Interviewer: The target is a DUF1801 domain-containing protein from Methanobacteriales: MAERVKLDEYLGDYPRDIQILSRKLRDLILDIEPEFDEVIRWNNLTYGRGKMLMAIVIHKKHLNLEFANGRSLVESGFPLEGTGKNLRHLKILTEPDLESDLLRKIIKKIHRNRFK

The starting antibody Fv, numbered sequentially along each chain, is: VH: QVQLVQSGAEVKKPGESLKISCKGSGYRFRRYNIGWVRQKPGKGLEWVGIIAPFNAETRYSPSFQGLVTFSADKSSSTAYLQWSSLQASDTAIYYCARSFDSTPDFGYDVWGQGTTVTVSS VL: QSVLTQPPSASGTPGQRVTISCSGGSSNIGDNDVNWYQQLPATAPKLLIYNNNKRPSGVSDRFSGSKSGTSASLAISGLQSVDEADYFCAAWDDSLEALLFGGGTKLTVL

In silico complex, binder last:
């Protein structure tokens, strides 16, 4: 069975709006990729299978959804932020940001790339 | 006020053990990682490693692997650096520092005042 | 031990612009962001620049950073006597899986 974090314990002392955003983003990821393991690495929620592919990184007033293959996604035309070698991120400020077609397209692109 | 306060200076002999502390205040201790940095007298900064207090995840610099141990106690908001057997070459100031970035090692925004460790026979 | 290469010293007169270089390789500066730390005499280091060119709150805009290829640079404009300190660059190294510091540059204001 895929690994899961005790999310109440992990999120418990964050502000309520951050907890709600984090749970909703996590549910969206796992709805598309139910086989992903959810693991804490360096105090971030990470998602993948055998390797980290995405991470939810909590900031004071927003989340970043980080992508391990972020440079490749930018080269494919996705508008991601970040300056590292491969890591890029998408900023999630409010619940409407979770409804974006951009977010769903990126997660589905990662899903499709796993089968190539 | 975000603050890291380290334990006081230590004078030890080779072969003795030592545990020094780094107490965080003014922020949610378990939300940030704690790095350790050594500075030998008159020399530059050397990375010792990092610990995530939430789950005790650790990474040691290759130069320190097997020589030191990190630990953290979330209930007291304290991180620890420990030697089982000190050597004269361990003489240095040891800093703890809070990582502001949740990915390992991109930067340390808050530093402790340092703990001076002197190891001599 | 692997370190990032900095000149051991630099100098300038008040009001001048001074740069401090930091040279590394493809597995560290080439692939990863550079941070800079200022260390005043007998004090702990202080974060001066992060993510190559960003300043924390409270750091003067006289300090700026840049990165090109496997090298980084710290610039100090409008040099002041209070800038006299040691300056260290830092970057993660993917191959060693460790944070590397530069050897440090002692800046003297003449």
């Amino acid at each position: 069975m895929a690994e899961r974090v005790k999310l109440d314990e992990y999120l418990g002392d964050y502000p309520r709006d951050i907890q709600i955003l984090s749970r909703k983003l996590r549910d969206l990821i796992l709805d598309i990729e139910p086989e992903f393991d959810e693991v804490i690495r360096w105090n971030n929620l990470t998602y993948g299978r055998g390797k980290m592919l995405m991470a939810i990184v909590i900031h004071k007033k927003h989340l970043n959804l980080e992508f391990a293959n972020g440079r490749s996604l930018v080269e494919s035309g996705f508008p991601l932020e970040g300056t590292g070698k491969n890591l890029r991120h998408l900023k999630i400020l409010t619940e409407p940001d979770l409804e974006s077609d951009l977010l769903r397209k990126i997660i589905k692109k990662i899903h499709r790339n796993r089968f190539k | 006020q975000v603050q890291l306060v380290q334990s006081g200076a230590e004078v030890k002999k080779p072969g003795e053990s030592l545990k020094i502390s780094c107490k965080g205040s003014g922020y949610r201790f378990r939300r940030y990682n704690i790095g350790w940095v050594r500075q030998k007298p008159g020399k530059g900064l050397e990375w010792v490693g990092i610990i995530a207090p939430f789950n005790a995840e650790t990474r040691y610099s290759p130069s320190f692997q097997g020589l030191v141990t990190f630990s953290a106690d979330k209930s007291s908001s304290t991180a620890y650096l420990q030697w089982s057997s000190l050597q004269a070459s361990d003489t240095a100031i040891y800093y703890c520092a809070r990582s502001f970035d949740s990915t390992p090692d991109f930067g340390y925004d808050v530093w402790g005042q340092g703990t001076t460790v002197t190891v001599s026979s | 031990q692997s370190v990032l290469t900095q000149p051991p010293s630099a100098s300038g007169t008040p009001g001048q612009r001074v740069t401090i270089s930091c040279s590394g390789g493809s597995s560290n500066i080439g692939d990863n962001d550079v941070n800079w730390y200022q260390q005043l005499p007998a004090t702990a280091p202080k974060l001066l620049i992060y993510n190559n060119n960003k300043r924390p709150s409270g750091v003067s805009d006289r300090f700026s950073g840049s990165k090109s290829g496997t090298s980084a640079s710290l610039a100090i404009s409008g040099l002041q006597s209070v800038d006299e300190a040691d300056y260290f660059c830092a970057a993660w190294d993917d191959s060693l899986e460790a944070l590397l510091f530069g050897g440090g540059t002692k800046l003297t204001v003449l």

Designer: Every structure and binding outcome here is predicted, not measured.

Interviewer: Would ordering VH R30N+E57D give me a better binder than I have now?

Designer: No, a far worse one is predicted. In the baseline, VH Arg30 pairs with target Asp13 and hydrogen-bonds to the backbone of Glu9 and Tyr10. VH Glu57 pairs with target Arg41 and bonds to the Trp42 backbone. Shorter side chains may not reach these partners, but the variant has no reliable pose to check.

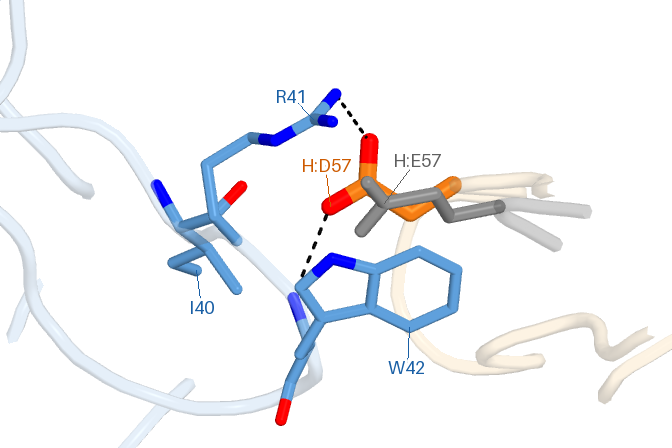
VH E57D near target Ile40, Arg41 and Trp42, with the old side chain gray, the new one orange and target residues blue. Only one of the repeated predictions is pictured each time, with dashes for its possible hydrogen bonds; the description keeps to bonds found in a majority of the models.

Interviewer: Does VH R28S+R31H retain less affinity than the baseline?

Designer: No, predicted affinity is about the same. In CDR-H1, Ser28 hydrogen-bonds to target Asp13, which Arg28 rested against. His31 gives up arginine's salt bridge but still bonds to Asp13 and packs against it and Tyr14. Neutral polar groups seem adequate here.

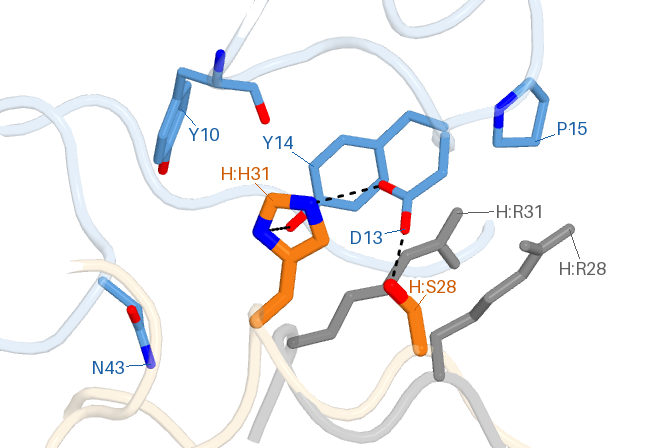
VH R28S+R31H near target Asp13, Tyr14 and Asn43.

Interviewer: Could VH S102Q + VL D31A weaken the interaction?

Designer: Unlikely; it is expected to stay similar. VH Gln102 keeps the backbone hydrogen bond to target Asn44 but loses serine's side-chain bond. VL Ala31 still touches target Lys85, without the salt bridge. Neither lost interaction looks essential.

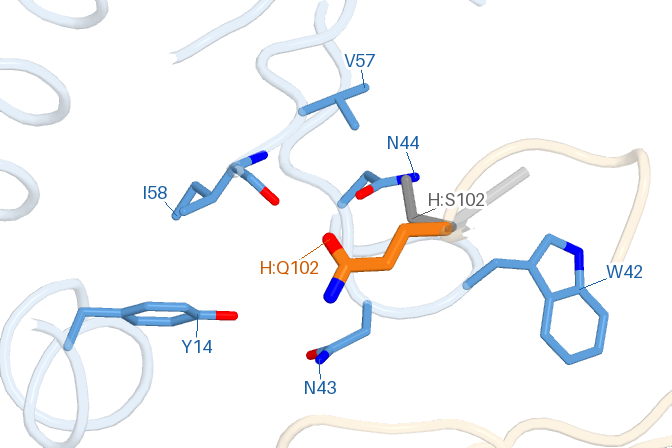
VH S102Q near target Asn43, Asn44 and Val57.

Interviewer: Would VH R28S+F54L give me a better binder?

Designer: No, an equivalent one in the prediction. VH Ser28 again bonds to target Asp13. In CDR-H2, Leu54 covers target Tyr10 and Ile40 as phenylalanine did, suggesting that this hydrophobic patch doesn't require a ring. VH Arg30 loses its backbone bond to target Asn43 at no evident cost.

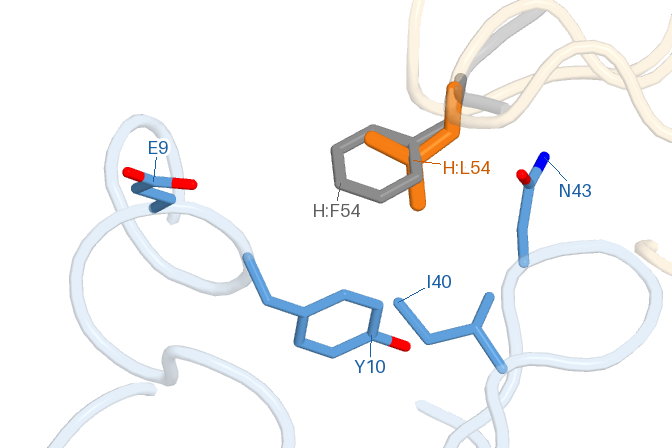
VH F54L near target Tyr10 and Ile40.

Interviewer: Does VH N55Y + VL D31W retain less affinity?

Designer: Yes, far less is predicted. In the baseline, VH Asn55 grazes target Ile40 and VL Asp31 pairs with target Lys85. Alanine was tolerated at VL 31, so added bulk is a likelier problem than lost charge. With no dependable pose, I can't say which large ring matters.

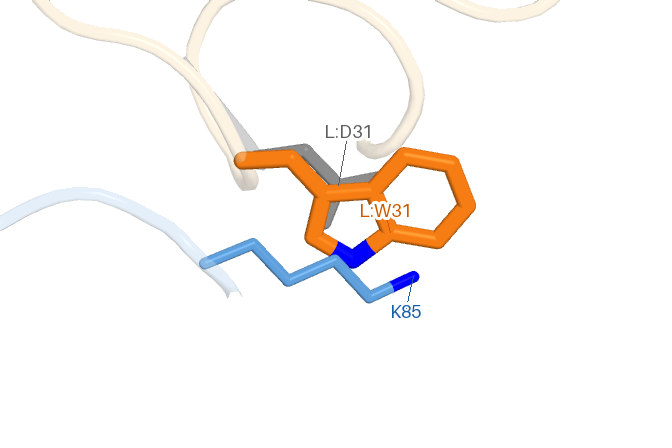
VL D31W near target Lys85, with the variant laid onto the earlier pose.

Interviewer: Could VH D101K+T103V weaken the interaction?

Designer: Unlikely; modelled binding stays similar. In CDR-H3, Asp101 had no consistent partner, whereas Lys101 hydrogen-bonds to target Tyr14. Thr103 skimmed target Asn44 and Glu66, while Val103 leans on Trp42. New contacts alone don't guarantee a gain.

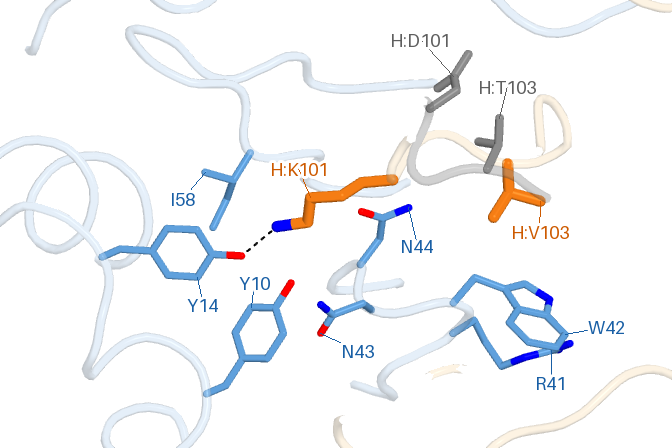
VH D101K+T103V near target Tyr14, Trp42 and Asn44.

Interviewer: Would ordering VH R31H+D101K give me a better binder?

Designer: Yes, it is predicted to bind better, and it becomes the baseline. The contacts don't explain why. VH His31 stays against target Asp13 and Tyr14 and keeps its backbone bond to Asn43, but loses the salt bridge. VH Lys101, like the aspartate, finds no lasting partner. Each mutation appeared earlier in a pair that changed little, so I can't credit either alone.

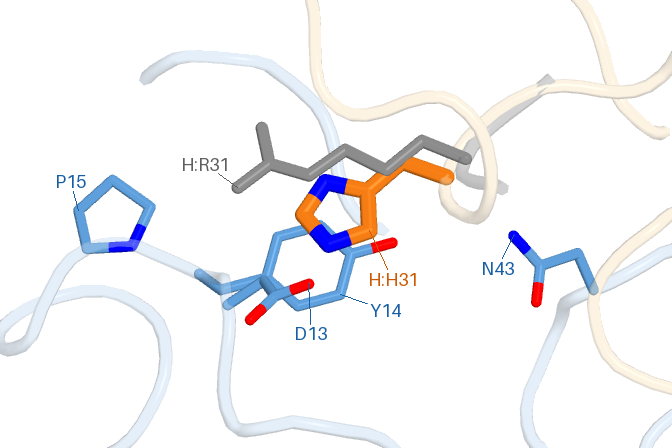
VH R31H near target Asp13, Tyr14 and Asn43.

Interviewer: Does VH F54R+E57L retain less affinity than this new baseline?

Designer: Yes, much less, by prediction. VH Arg54 still lies against target Tyr10 and Ile40 and adds hydrogen bonds, but it brings charge to a hydrophobic patch. VH Leu57 touches target Arg41 and Trp42, yet cannot make glutamate's salt bridge or hydrogen bond. Either mismatch could outweigh the small gains elsewhere.

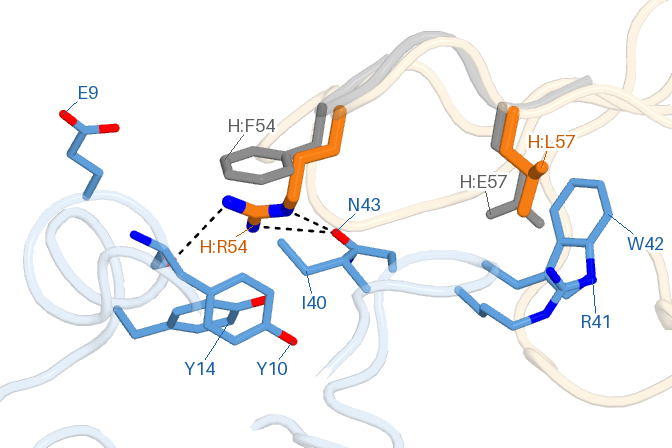
VH F54R+E57L near target Tyr10, Ile40, Arg41 and Trp42.

Interviewer: Could VH R30V+N33I weaken the interaction?

Designer: Unlikely; it should stay similar in the model. VH Val30 keeps only its backbone bond to target Asn43. VH Ile33 loses asparagine's bond to the target Trp42 backbone but still packs against that residue, while VH Phe106 slips off it. Arg30's polar network seems less important than it looks.

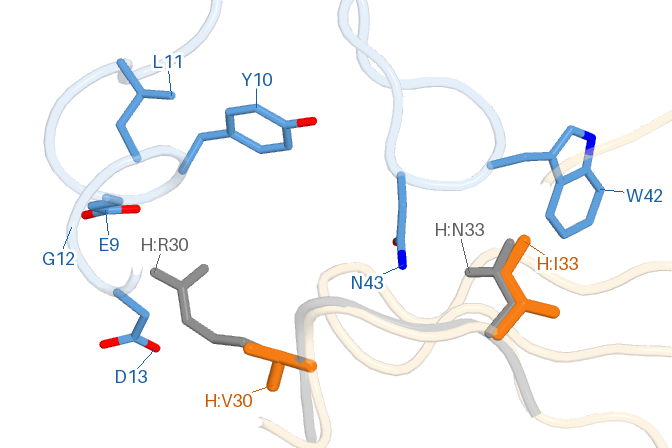
VH R30V+N33I near target Asp13, Trp42 and Asn43.

Interviewer: Would VH N33D+F54I give me a better binder?

Designer: No, a far worse one is expected, and no trustworthy pose emerges. VH Asn33 donates a hydrogen bond to the target Trp42 backbone, but isoleucine managed without it, so burying aspartate's charge is a more plausible problem. VH Ile54, branched close to the backbone, might also fit target Tyr10 and Ile40 less well than phenylalanine or leucine.

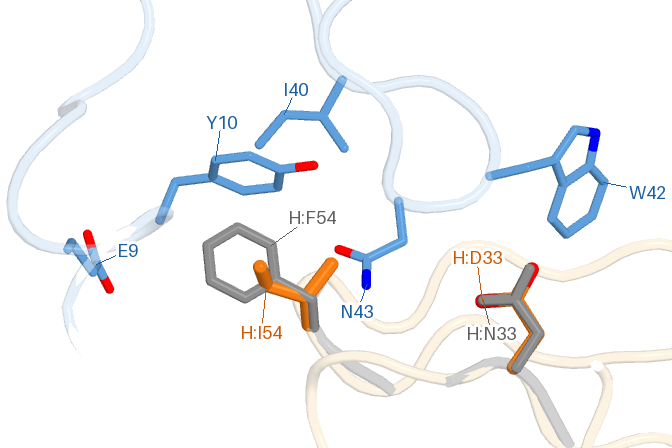
VH N33D+F54I near target Tyr10, Ile40 and Trp42, with the variant laid onto the earlier pose.

Interviewer: Does VH R28T+R30I retain less affinity?

Designer: No, computed affinity holds about level. VH Thr28 settles against target Asp13, which Arg28 only brushes in this baseline. VH Ile30 loses the salt bridge and side-chain hydrogen bonds but keeps the backbone bond to target Asn43. Again, these arginines look replaceable.

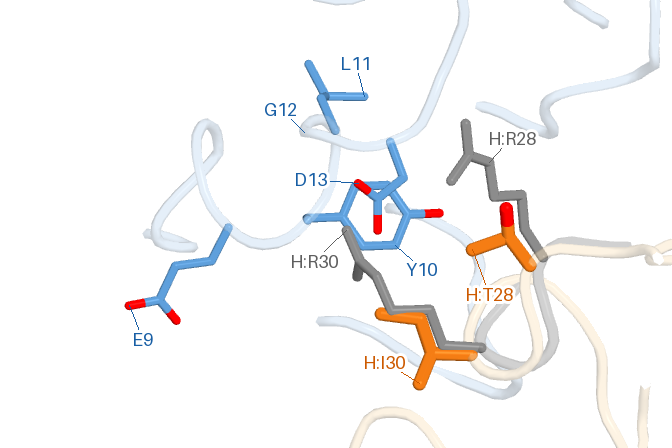
VH R28T+R30I near target Glu9, Tyr10 and Asp13.

Interviewer: Could VH R28T+S102Y weaken the interaction?

Designer: Unlikely; similar binding is predicted. VH Thr28 hardly meets target Asp13 this time. VH Tyr102 swaps serine's side-chain bond to target Asn44 for a backbone one and spreads across Met52, Ala55, Val57 and Leu87. There is apparently room for a ring, but the extra packing brings no net benefit.

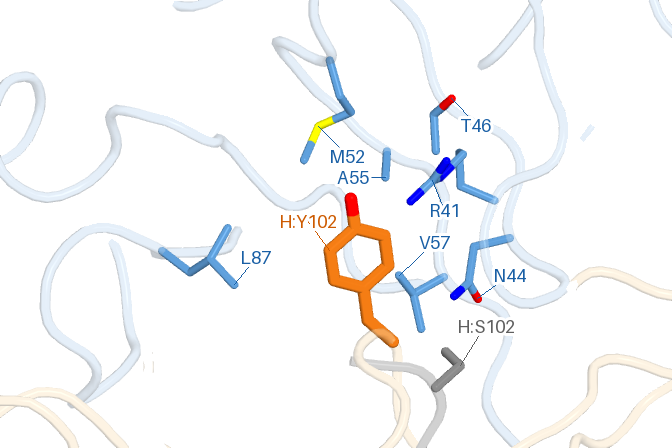
VH S102Y near target Asn44, Met52, Ala55, Val57 and Leu87.

Interviewer: Would ordering VH N55M+R59V give me a better binder?

Designer: No, the prediction is far worse. VH Met55 packs more fully on target Ile40 than asparagine did, and VH Val59 still touches target Trp42. However, VH Asn33 loses its bond to Trp42 and VH Phe106 loses contact with it. Those losses were tolerated with R30V+N33I, so they aren't a full explanation. Perhaps Arg59's long side chain covers the indole better, or Asn55 helps shape CDR-H2.

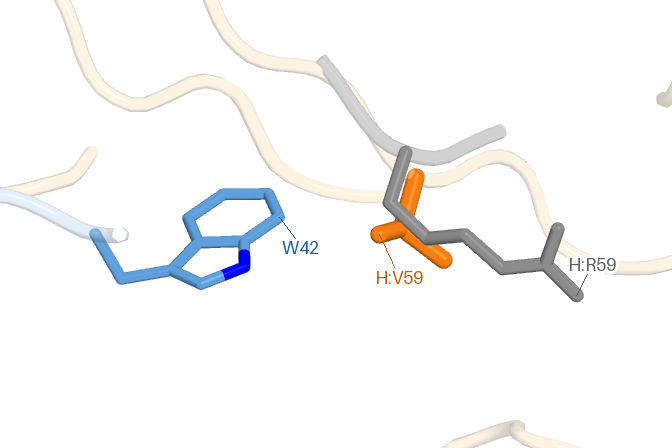
VH R59V near target Trp42.

Interviewer: Does VH R30L+E57D retain less affinity?

Designer: Yes, it is predicted to retain less. VH Leu30 keeps just the backbone bond to target Asn43, like the tolerated valine and isoleucine. That points toward VH Asp57, which still bonds to target Trp42 but no longer reaches Arg41. Glutamate's extra carbon probably matters, although this step doesn't isolate it.

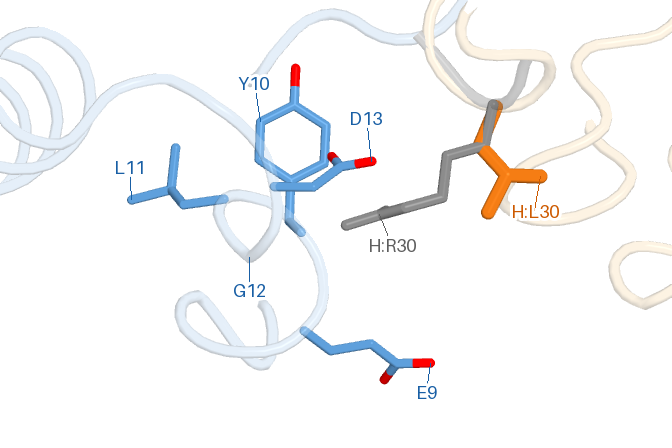
VH R30L near target Glu9, Tyr10 and Asp13.

Interviewer: Could VH R28Y+T58V weaken the interaction?

Designer: Unlikely; I expect little change. VH Tyr28 rests more fully on target Asp13 than arginine did, and VH Val58, like threonine, only skims target Trp42. Both positions seem peripheral enough to accept different chemistry.

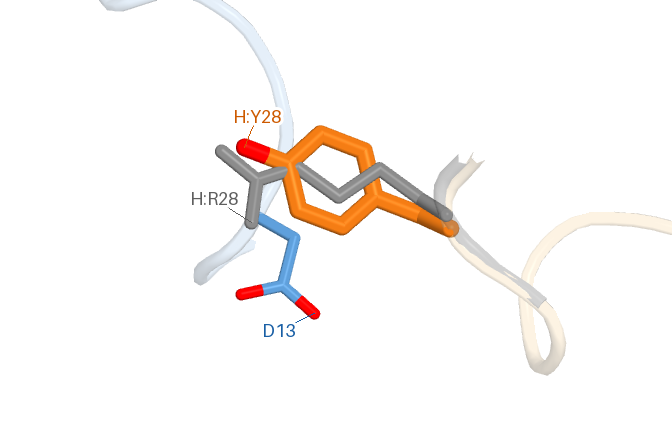
VH R28Y near target Asp13.

Interviewer: Would VH Y32F+F54S give me a better binder?

Designer: No, a worse one in the model. VH Phe32 has the same faint contact with target Asn43 as tyrosine. VH Ser54 bonds to Asn43 but gives up the packing on target Glu9, Tyr10 and Ile40. VH Asn33 also gains a bond to Asn43, while VH Arg30 and His31 lose theirs. Uncovering the hydrophobic patch is the likeliest cost.

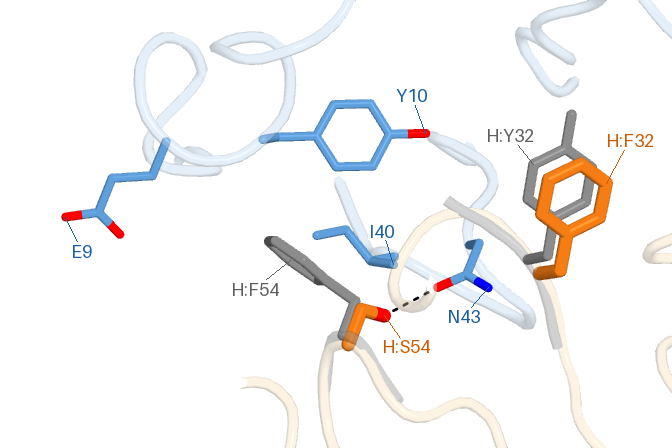
VH Y32F+F54S near target Tyr10, Ile40 and Asn43.

Interviewer: Does VH P53T+S102G retain less affinity?

Designer: No, it is predicted to hold more, and both mutations are carried forward. VH Thr53 lightly touches target Asn43, where proline had no steady contact. VH Gly102 drops the bond to target Asn44 and just brushes Val57 and Glu66. Meanwhile, VH Lys101 now bonds to the target Ile58 backbone and packs against Ile58 and His59. Adding glycine or removing proline may let the loops settle differently, but I can't separate the two.

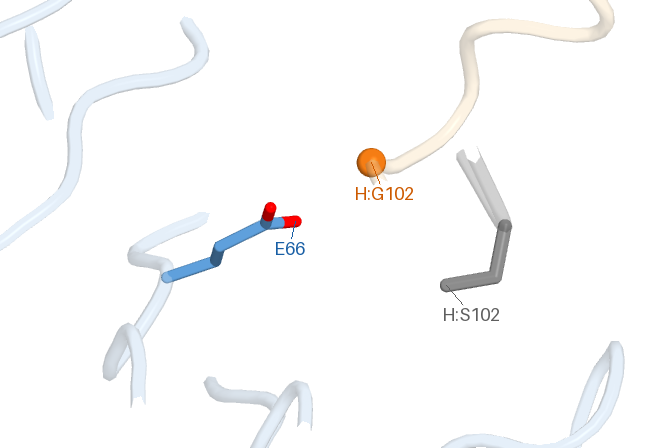
VH S102G near target Glu66, with the old binder laid onto the new pose.

Interviewer: Which design comes out best overall?

Designer: VH R31H+P53T+D101K+S102G, with VL unchanged. It has a confidently modelled interface and is predicted to bind better than the start: VH: QVQLVQSGAEVKKPGESLKISCKGSGYRFRHYNIGWVRQKPGKGLEWVGIIATFNAETRYSPSFQGLVTFSADKSSSTAYLQWSSLQASDTAIYYCARSFKGTPDFGYDVWGQGTTVTVSS VL: QSVLTQPPSASGTPGQRVTISCSGGSSNIGDNDVNWYQQLPATAPKLLIYNNNKRPSGVSDRFSGSKSGTSASLAISGLQSVDEADYFCAAWDDSLEALLFGGGTKLTVL

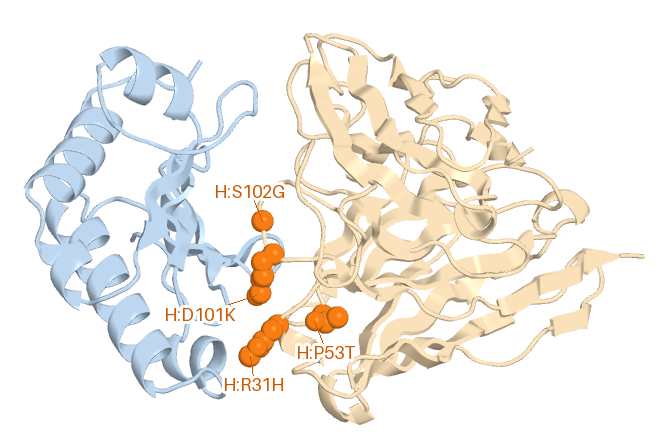
The final complex, with the target pale blue, the binder pale orange and side chains that differ from the start as orange spheres.

Interviewer: What does this target want from a binder?

Designer: The predictions favor surrounding target Trp42, here with VH Asn33, Ile50, Ala52, Glu57, Arg59 and Phe106. They favor an acid at VH 57 long enough to reach target Arg41, and phenylalanine or leucine at VH 54 over target Tyr10 and Ile40.

They also favor VH His31 against target Asp13 and Tyr14 together with Lys101, which reaches target Ile58 and His59 once VH Thr53 and Gly102 are present. VH 28 and 30 accept varied side chains, and the salt bridge from VL 31 to target Lys85 appears optional.

The mutations all came in pairs, so the warnings are inferences. Avoid shortening or neutralizing VH Glu57, putting serine or a charge at VH 54, or placing an acid at VH 33. Be wary too of isoleucine at VH 54, larger residues at VH 55 or VL 31, and trimming VH Arg59.